The target was a DUF1905 domain-containing protein from Actinomycetota, and the sequence used may cover only one domain of it. Its binding site combined strands rich in aromatic side chains with neighbouring loops. The starting design was a helical minibinder of 89 residues.

Target sequence: MDRYTVTAEVWLHPGEAGWHFVTLPSQVADQVRARNEGSGKPFGSVPARIELGGSAWSTSLFPDSKRDTYLVPIKAQVRGREGIEDGDEVTLTIVLR

Starting binder sequence: SEEMEELKEELEEAIDQLEESIEAVAKYIKHSKKKLRILNYWSREFFRKIRRFKRRLKRGEPTEEEVEEFIQEVHNFILGMILYFVMQQ

Here is the predicted structure of the unmutated complex.
Amino acid sequence: MDRYTVTAEVWLHPGEAGWHFVTLPSQVADQVRARNEGSGKPFGSVPARIELGGSAWSTSLFPDSKRDTYLVPIKAQVRGREGIEDGDEVTLTIVLR
Amino acid sequence: SEEMEELKEELEEAIDQLEESIEAVAKYIKHSKKKLRILNYWSREFFRKIRRFKRRLKRGEPTEEEVEEFIQEVHNFILGMILYFVMQQ
């Protein structure tokens, strides 16, 4: 399966860059890892298309090795359109490319 | 078109940011030959991809949506690099 729907909290990474992420639940992260085992992509990233509210965009899922999961970045343009802030719960669909 | 010219400028700005970020990360990890080899390998592969895309762009082949997606791919590379070498390792 290459399509996953998750509901998770958006969080702001500490620092000046203002990056916002959703952390994948462990079950979804395990499936993503298994599907992309040995992929040979830069820095362990997994190419994906994200659907959230009325927005869709391309990004990558980035490993969080300490928590054995992946992070989904939510870019500023999407946050502005959808009214998303740190602490909000969102439902998004992840389509692996 | 005017939109395409704006996207081309945005692409060049993203590539400039990529080059600056690679240089900064290389200085940050300068003590590790292993990390420098990883950084150099993926940077060279990605610049090969950039050169191919720029050739298509000169020929007028990509749509505006495709240029927007490639700009996002450049930003995704920058973020993945910083997370890997600087922030979560």
């Amino acid at each position: 399966m290459d399509r996953y729907t998750v509901t998770a909290e958006v969080w702001l990474h500490p620092g000046e860059a203002g990056w916002h992420f959703v952390t994948l639940p462990s079950q979804v992260a395990d499936q993503v890892r298994a599907r992309n085992e040995g992929s040979g992509k830069p820095f362990g990233s997994v190419p994906a298309r994200i659907e959230l509210g009325g927005s869709a965009w391309s990004t990558s899922l980035f490993p969080d090795s300490k928590r054995d999961t992946y992070l989904v970045p939510i870019k500023a343009q999407v946050r502005g359109r959808e009214g998303i802030e740190d602490g909000d719960e969102v439902t998004l669909t992840i389509v692996l490319r | 078109s005017e939109e395409m010219e704006e996207l081309k400028e945005e692409l060049e700005e993203a590539i400039d940011q990529l080059e600056e970020s690679i240089e900064a990360v290389a200085k940050y990890i300068k003590h590790s030959k292993k990390k420098l080899r990883i950084l150099n390998y993926w940077s060279r592969e990605f610049f090969r991809k950039i050169r191919r895309f720029k050739r298509r762009l000169k020929r007028g082949e990509p749509t505006e949506e495709e240029v927007e997606e490639f700009i996002q791919e450049v930003h995704n590379f920058i973020l993945g690099m910083i997370l890997y070498f600087v922030m979560q390792q």

All structures and outcomes here were computed, and none was confirmed by experiment.

The target's strands presented Trp19's neighbours Phe21, Phe62 and Pro73, while Trp19 itself and the stretch from Gly40 to Phe43 lay in loops. On the binder's third helix, Leu79 rested against all of Trp19, Phe21, Phe62 and Pro73, and Leu83 against Phe21 and Phe62. Binder residues Phe77, Met81, Tyr84 and Phe85 met the target's Phe43, as did Trp42 from the second helix. The binder's Asn76 and Gln72 hydrogen-bonded to the target's Thr59 and Lys75, respectively. Each mutant was compared with its parent, the best design up to that point.

With N76Y and F77I, the binder was predicted to bind worse. Tyr76 kept the hydrogen bond to the target's Thr59, added one to the Ser58 backbone and reached Phe62. Ile77, however, only grazed the target's Phe43, where phenylalanine had lain against both Pro42 and Phe43. The binder's Phe46 picked up those two residues, while its Gln72 lost the bond to the target's Lys75. The new contacts apparently did not repay the losses, and the starting design remained the parent.

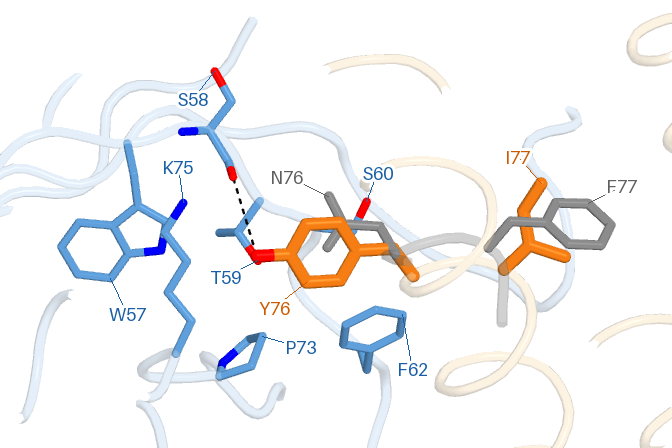
N76Y and F77I near target residues Thr59 and Phe62, with old side chains in gray, new ones in orange and the target's residues in blue. Dashes in these pictures mark polar contacts in a single prediction; the discussion ignores those that don't recur across predictions.

The predicted outcome for E69I, N76S and M81I was a large loss, with no reliable placement on the target. The binder's Glu69 had only brushed the target's Arg49. Serine shortened the side chain that bonded to the target's Thr59, and isoleucine put a rigid branch where flexible methionine had met Phe43. Any of these could have contributed.

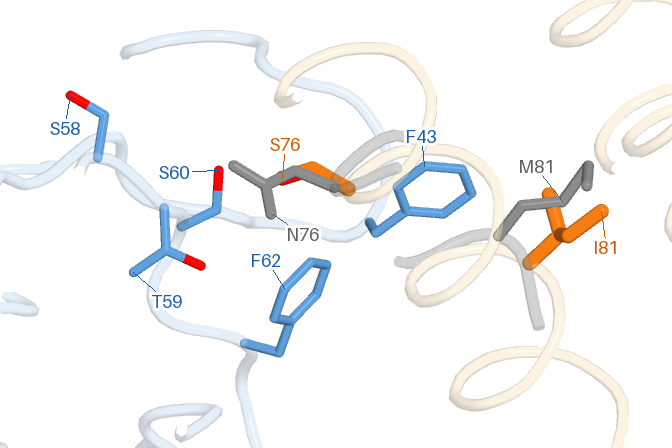
N76S and M81I with target residues Phe43, Thr59 and Phe62.

Compared with the parent, the mutant carrying E69Y, N76K and Q88E showed a large loss of predicted affinity and no dependable binding mode. Lysine put a long, positive side chain at the contact with the target's Thr59, not far from its Lys75. Glutamate added negative charge where Gln88 had skimmed the target's Asp64 and nearby residues. Repulsion was plausible at either place, but untested separately.

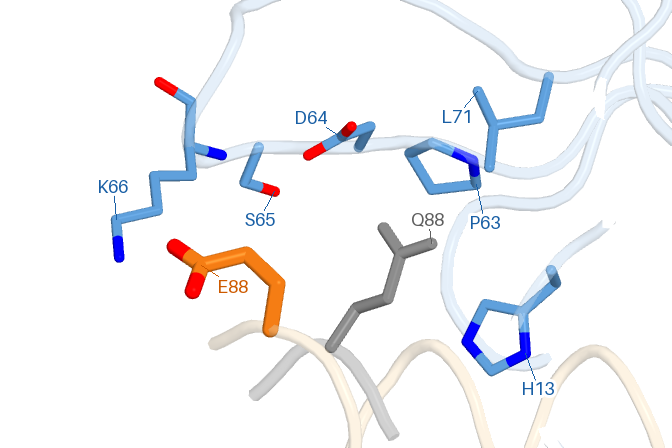
Q88E beside target residues Pro63, Asp64, Lys66 and Leu71.

When F77S and L79M were made, the binder was expected to bind far worse, and its position became uncertain. Serine removed the ring that had covered the target's Pro42 and Phe43. Methionine preserved roughly the size and hydrophobicity of Leu79, so the missing ring seemed the likelier cause.

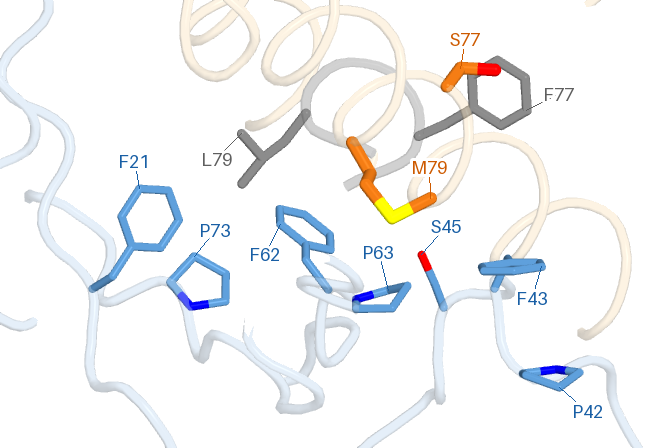
F77S and L79M with target residues Phe21, Pro42, Phe43 and Phe62.

For F77N and I82N, the computed binding outcome was a loss. Asn77 made only glancing contact with the target's Pro42 and Phe43, and the binder's Trp42 lost Gly40 and Lys41 on the same target loop. Position 82 had no lasting contact before or after. A small polar side chain at 77 probably supported that loop poorly.

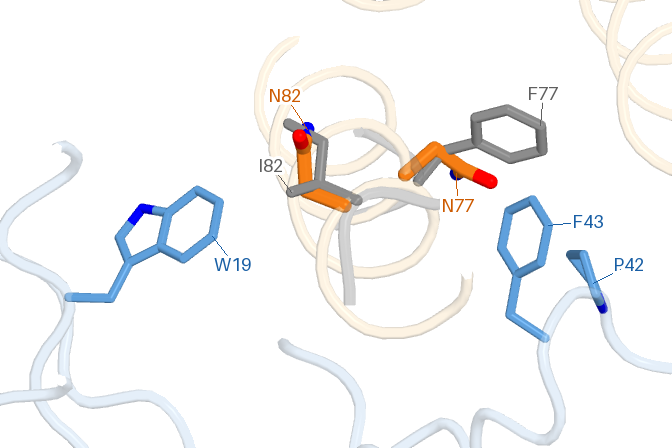
F77N and I82N near target residues Trp19, Pro42 and Phe43.

Relative to the parent, L79Y with M81F brought a steep drop in predicted affinity and left no credible complex. Tyrosine introduced a rigid ring and a hydroxyl where leucine had nestled among the target's Trp19, Phe21, Phe62 and Pro73. Phenylalanine added bulk beside the target's Phe43. Crowding at either patch could have explained the result.

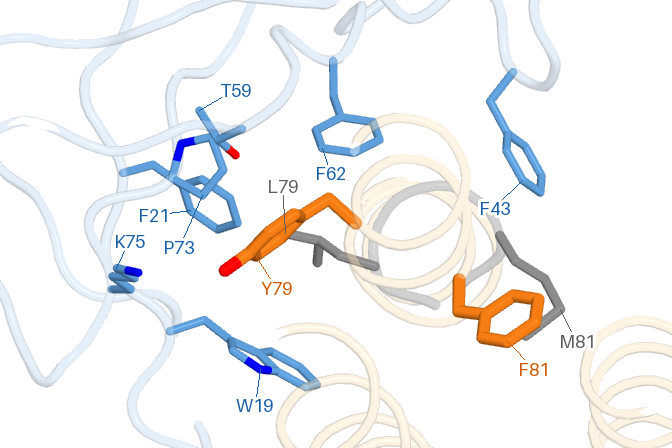
L79Y and M81F with target residues Trp19, Phe21, Phe43 and Phe62.

With N76Y and L79W, the binder was predicted to bind far worse and could not be placed with confidence. Tyr76 had been compatible with a defined complex in the first mutant, which pointed toward Trp79. Its double ring was probably too large for the space leucine had filled among the target's aromatics.

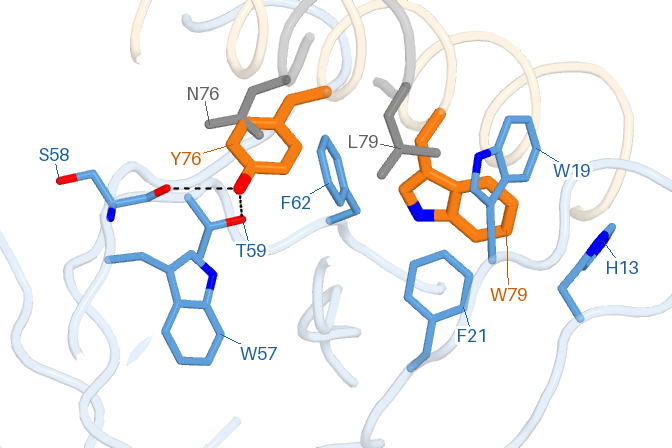
N76Y and L79W near target residues Trp19, Phe21, Thr59 and Phe62.

The modelled outcome for E69R and L79Y was a large loss, again without a reliable arrangement. Arginine reversed the charge near the target's Arg49, though the original contact had been faint. Tyr79 had now accompanied a large loss with different partners, suggesting that the hydrophobic pocket did not suit it.

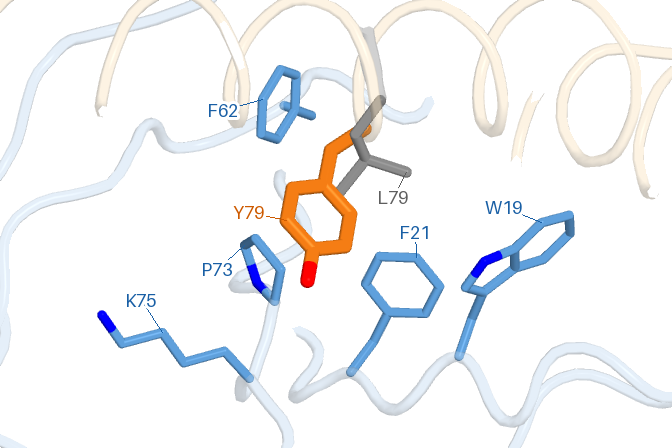
L79Y among target residues Trp19, Phe21, Phe62 and Pro73.

Against the parent, the binder carrying Y84F and F85W showed lower predicted affinity. Both positions lay against the target's Phe43 before and after, so the contacts did not explain the decline. The effects of removing a hydroxyl and enlarging a ring could not be separated.

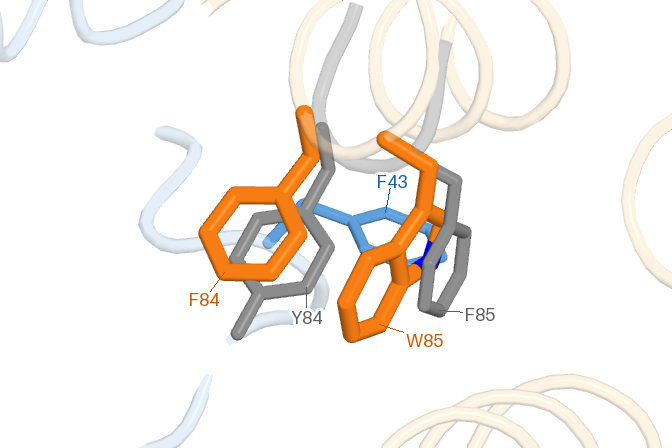
Y84F and F85W beside the target's Phe43.

When N76S and M81V were made, binding was expected to weaken. Val81 still met the target's Phe43, but Ser76 lost the hydrogen bond to Thr59 and only skimmed it and Phe62. The bond from the binder's Gln72 to the target's Lys75 also disappeared. Serine seemed too short to engage that strand well.

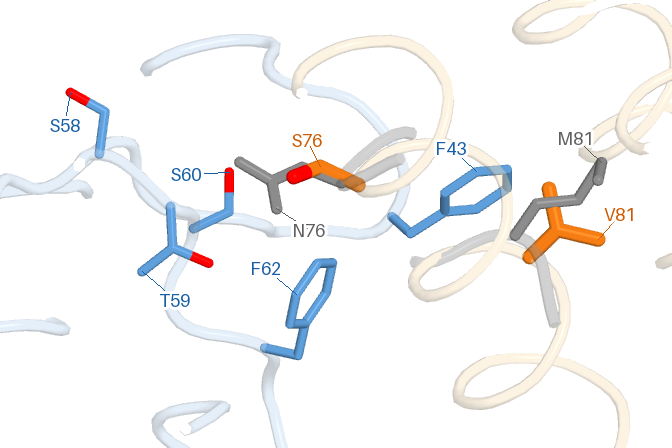
N76S and M81V with target residues Phe43, Thr59 and Phe62.

For N76L and L79F, the predicted result was a loss. Leu76 traded the hydrogen bond to the target's Thr59 for nonpolar contact with Trp19, Thr59 and Phe62. Phe79 kept the target's three aromatic partners but lost Pro73, while the binder's Gln88 gained contact with the target's Ser65. More hydrophobic surface apparently did not compensate for the missing bond or the altered fit.

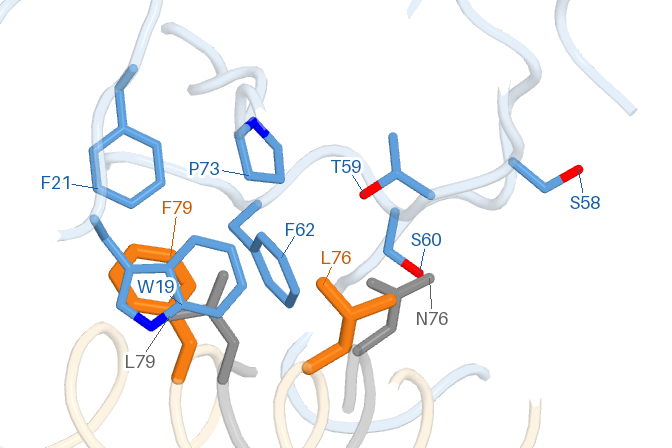
N76L and L79F with target residues Trp19, Phe21, Thr59, Phe62 and Pro73.

In comparison with the parent, W42S with G80M showed a large loss of computed affinity and no trustworthy docking. Serine removed the broad ring that had spanned the target's Gly40 to Phe43. Methionine inserted a side chain where Gly80 had passed close to the target's Phe43 and Phe62. A gap, a clash or both could have been responsible.

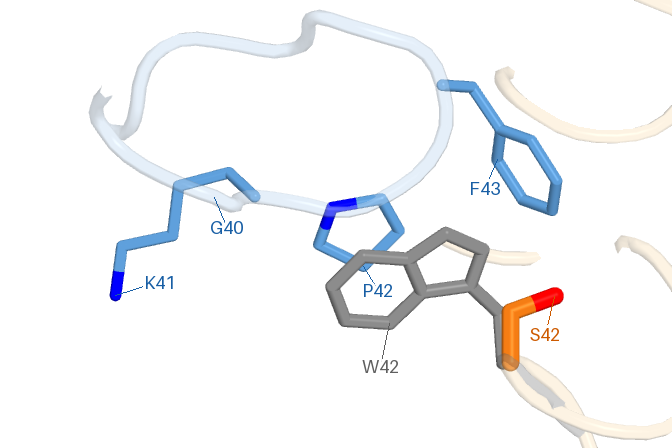
W42S, laid onto the parent's pose, with target residues Gly40 to Phe43.

With M81Y and F85Y, the binder was predicted to bind far worse, and the complex was no longer well defined. Both original residues had made nonpolar contact with the target's Phe43. The substitutions brought hydroxyls to that patch and enlarged position 81, perhaps crowding a ring already surrounded by binder side chains.

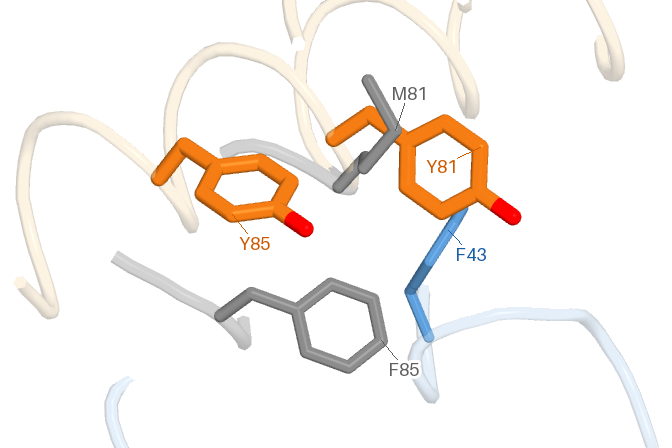
M81Y and F85Y around the target's Phe43.

The computed outcome for N76Q and F77Y was a wash. Gln76 exchanged the hydrogen bond to the target's Thr59 for bonds to Ser60 and the Ser58 backbone, and lay against Thr59 and Phe62. Tyr77 preserved the contacts with the target's Pro42 and Phe43, while the binder's Gln72 lost its bond. A polar residue at 76 and a ring at 77 seemed to maintain the interface, and the parent was kept.

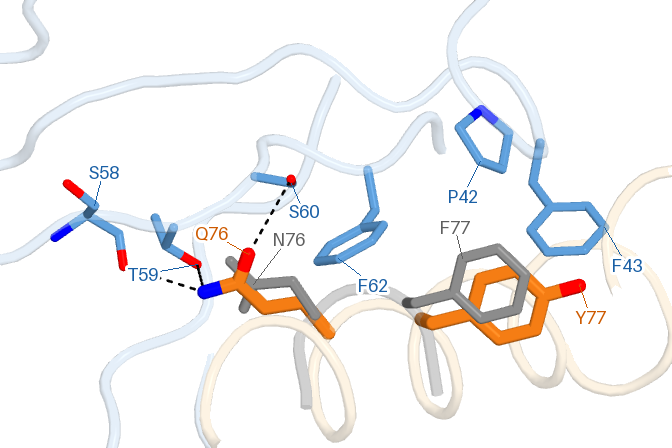
N76Q and F77Y with target residues Pro42, Phe43, Ser58 and Ser60.

Set against the parent, the mutant carrying F77T and L79D showed far lower predicted affinity, with no convincing bound position. Threonine removed the ring facing the target's Pro42 and Phe43. Aspartate placed a charge in the nonpolar pocket formed by the target's Trp19, Phe21, Phe62 and Pro73, where shedding water would probably be costly.

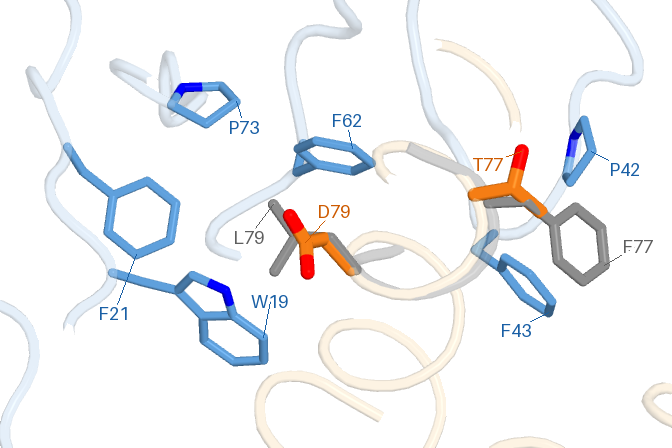
F77T and L79D, laid onto the parent's pose, with target residues Trp19, Phe21, Phe43 and Phe62.

When N76D and Y84F were made, the binder was predicted to bind better. Asp76 gave up the hydrogen bond to the target's Thr59 but bonded to both the backbone and side chain of Ser60, while resting against Thr59, Ser60 and Phe62. Phe84 stayed on the target's Phe43, and the binder's Gln72 lost its bond to the target's Lys75. The carboxylate may have suited the strand's hydrogen-bond donors, although neither substitution was tested alone. This mutant became the parent.

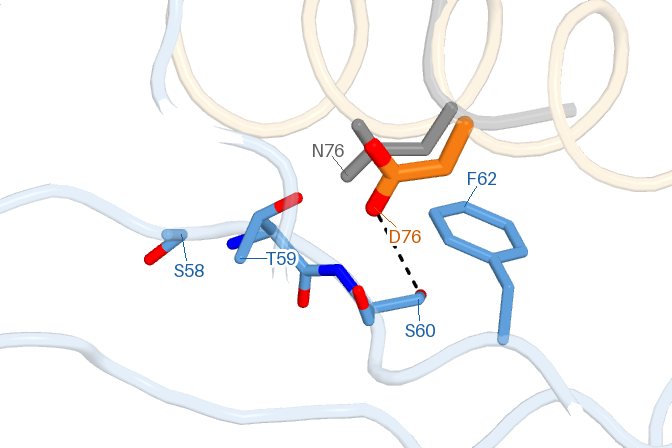
N76D beside target residues Ser58, Thr59, Ser60 and Phe62.

For L83V and F84G, the modelled outcome was a large loss. Val83 still touched the target's Phe21 and Phe62, but Gly84 had no lasting contact in place of the ring on Phe43. The binder's Met87 reached the target's Phe21, and its Gln88 bonded to the target's Lys66 backbone. These gains probably could not offset the lost packing, and glycine may also have loosened the helix. The parent was retained.

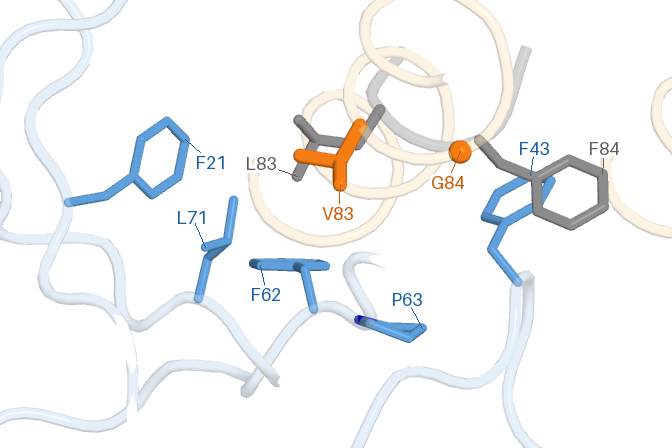
L83V and F84G with target residues Phe21, Phe43 and Phe62.

Compared with the parent, the binder carrying L79M and V86E showed a gain in predicted affinity. Met79 kept all of leucine's partners, and Glu86 formed a hydrogen bond to the target's His13 where valine had made no regular contact. The binder's Ile38, Leu83 and Met87 gained the target's Phe43, Leu71 and Asp64, respectively, while Asp76 lost Thr59, Phe62 and its bond to the Ser60 side chain. The new bond and a flexible fit at 79 may both have helped, and methionine's acceptance here supported blaming Ser77 earlier. Both substitutions were carried forward.

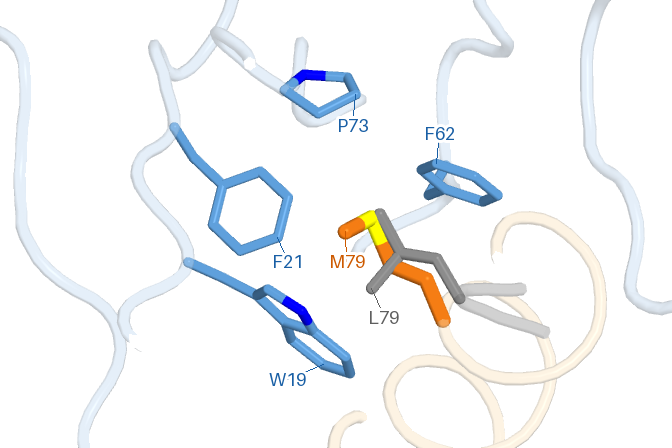
L79M among target residues Trp19, Phe21, Phe62 and Pro73.

With W42F, M81A and F85L, the binder was expected to bind better than that new parent. Phe42 lost the target's Gly40 but kept Lys41, Pro42 and Phe43. Ala81 still met Phe43, Leu85 no longer did, and the binder's Leu39 replaced Ile38 against it. The backbone of Glu86 gained a hydrogen bond to the target's Lys66, and Met87 now bonded to the target's Ser65 backbone to backbone. Smaller side chains may have let the helices settle more comfortably around Phe43. All three substitutions were kept.

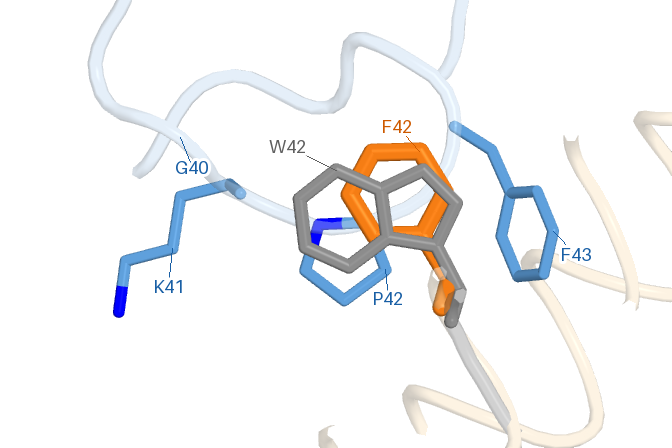
W42F beside target residues Gly40, Lys41, Pro42 and Phe43.

That mutant was the best design overall, carrying W42F, N76D, L79M, M81A, Y84F, F85L and V86E. It had a confidently modelled interface and was predicted to bind far better than the starting design.

Final binder sequence: SEEMEELKEELEEAIDQLEESIEAVAKYIKHSKKKLRILNYFSREFFRKIRRFKRRLKRGEPTEEEVEEFIQEVHDFIMGAILFLEMQQ

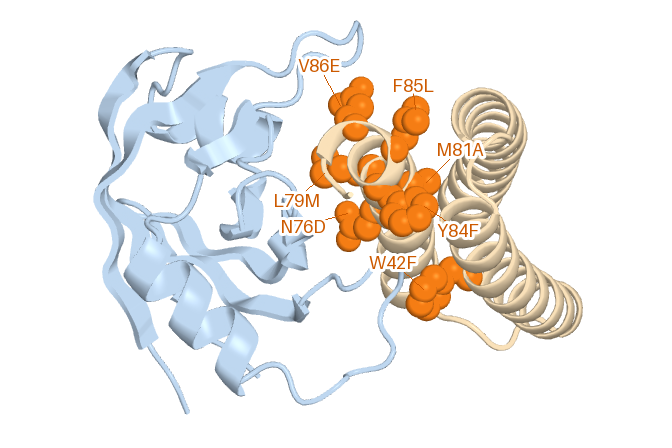
The whole final complex, with the target in pale blue, the binder in pale orange and side chains that differ from the start as orange spheres.

The predictions favored a binder that covered two hydrophobic patches without crowding them. Around the target's Pro42 and Phe43, they favored aromatic rings at binder positions 42, 77 and 84, supported by Leu39, with alanine sufficient at 81 and no ring needed at 85. In the target's Trp19, Phe21, Phe62 and Pro73 pocket, they favored methionine or leucine at 79, with Ile82 and Leu83 alongside.

At the margins, the predictions favored polar contacts: Glu86 bonded to the target's His13, and binder residues 86 to 89 made backbone-involving hydrogen bonds with its Ser65 and Lys66. Aspartate or an amide suited position 76, although Asp76 was not among the final design's steady contacts. The substitutions to avoid were rings or aspartate at 79, rings at 81, nonaromatic residues at 77, serine at 42, methionine at 80 and glycine at 84. Because every mutant combined substitutions, these preferences remained inferences rather than isolated effects.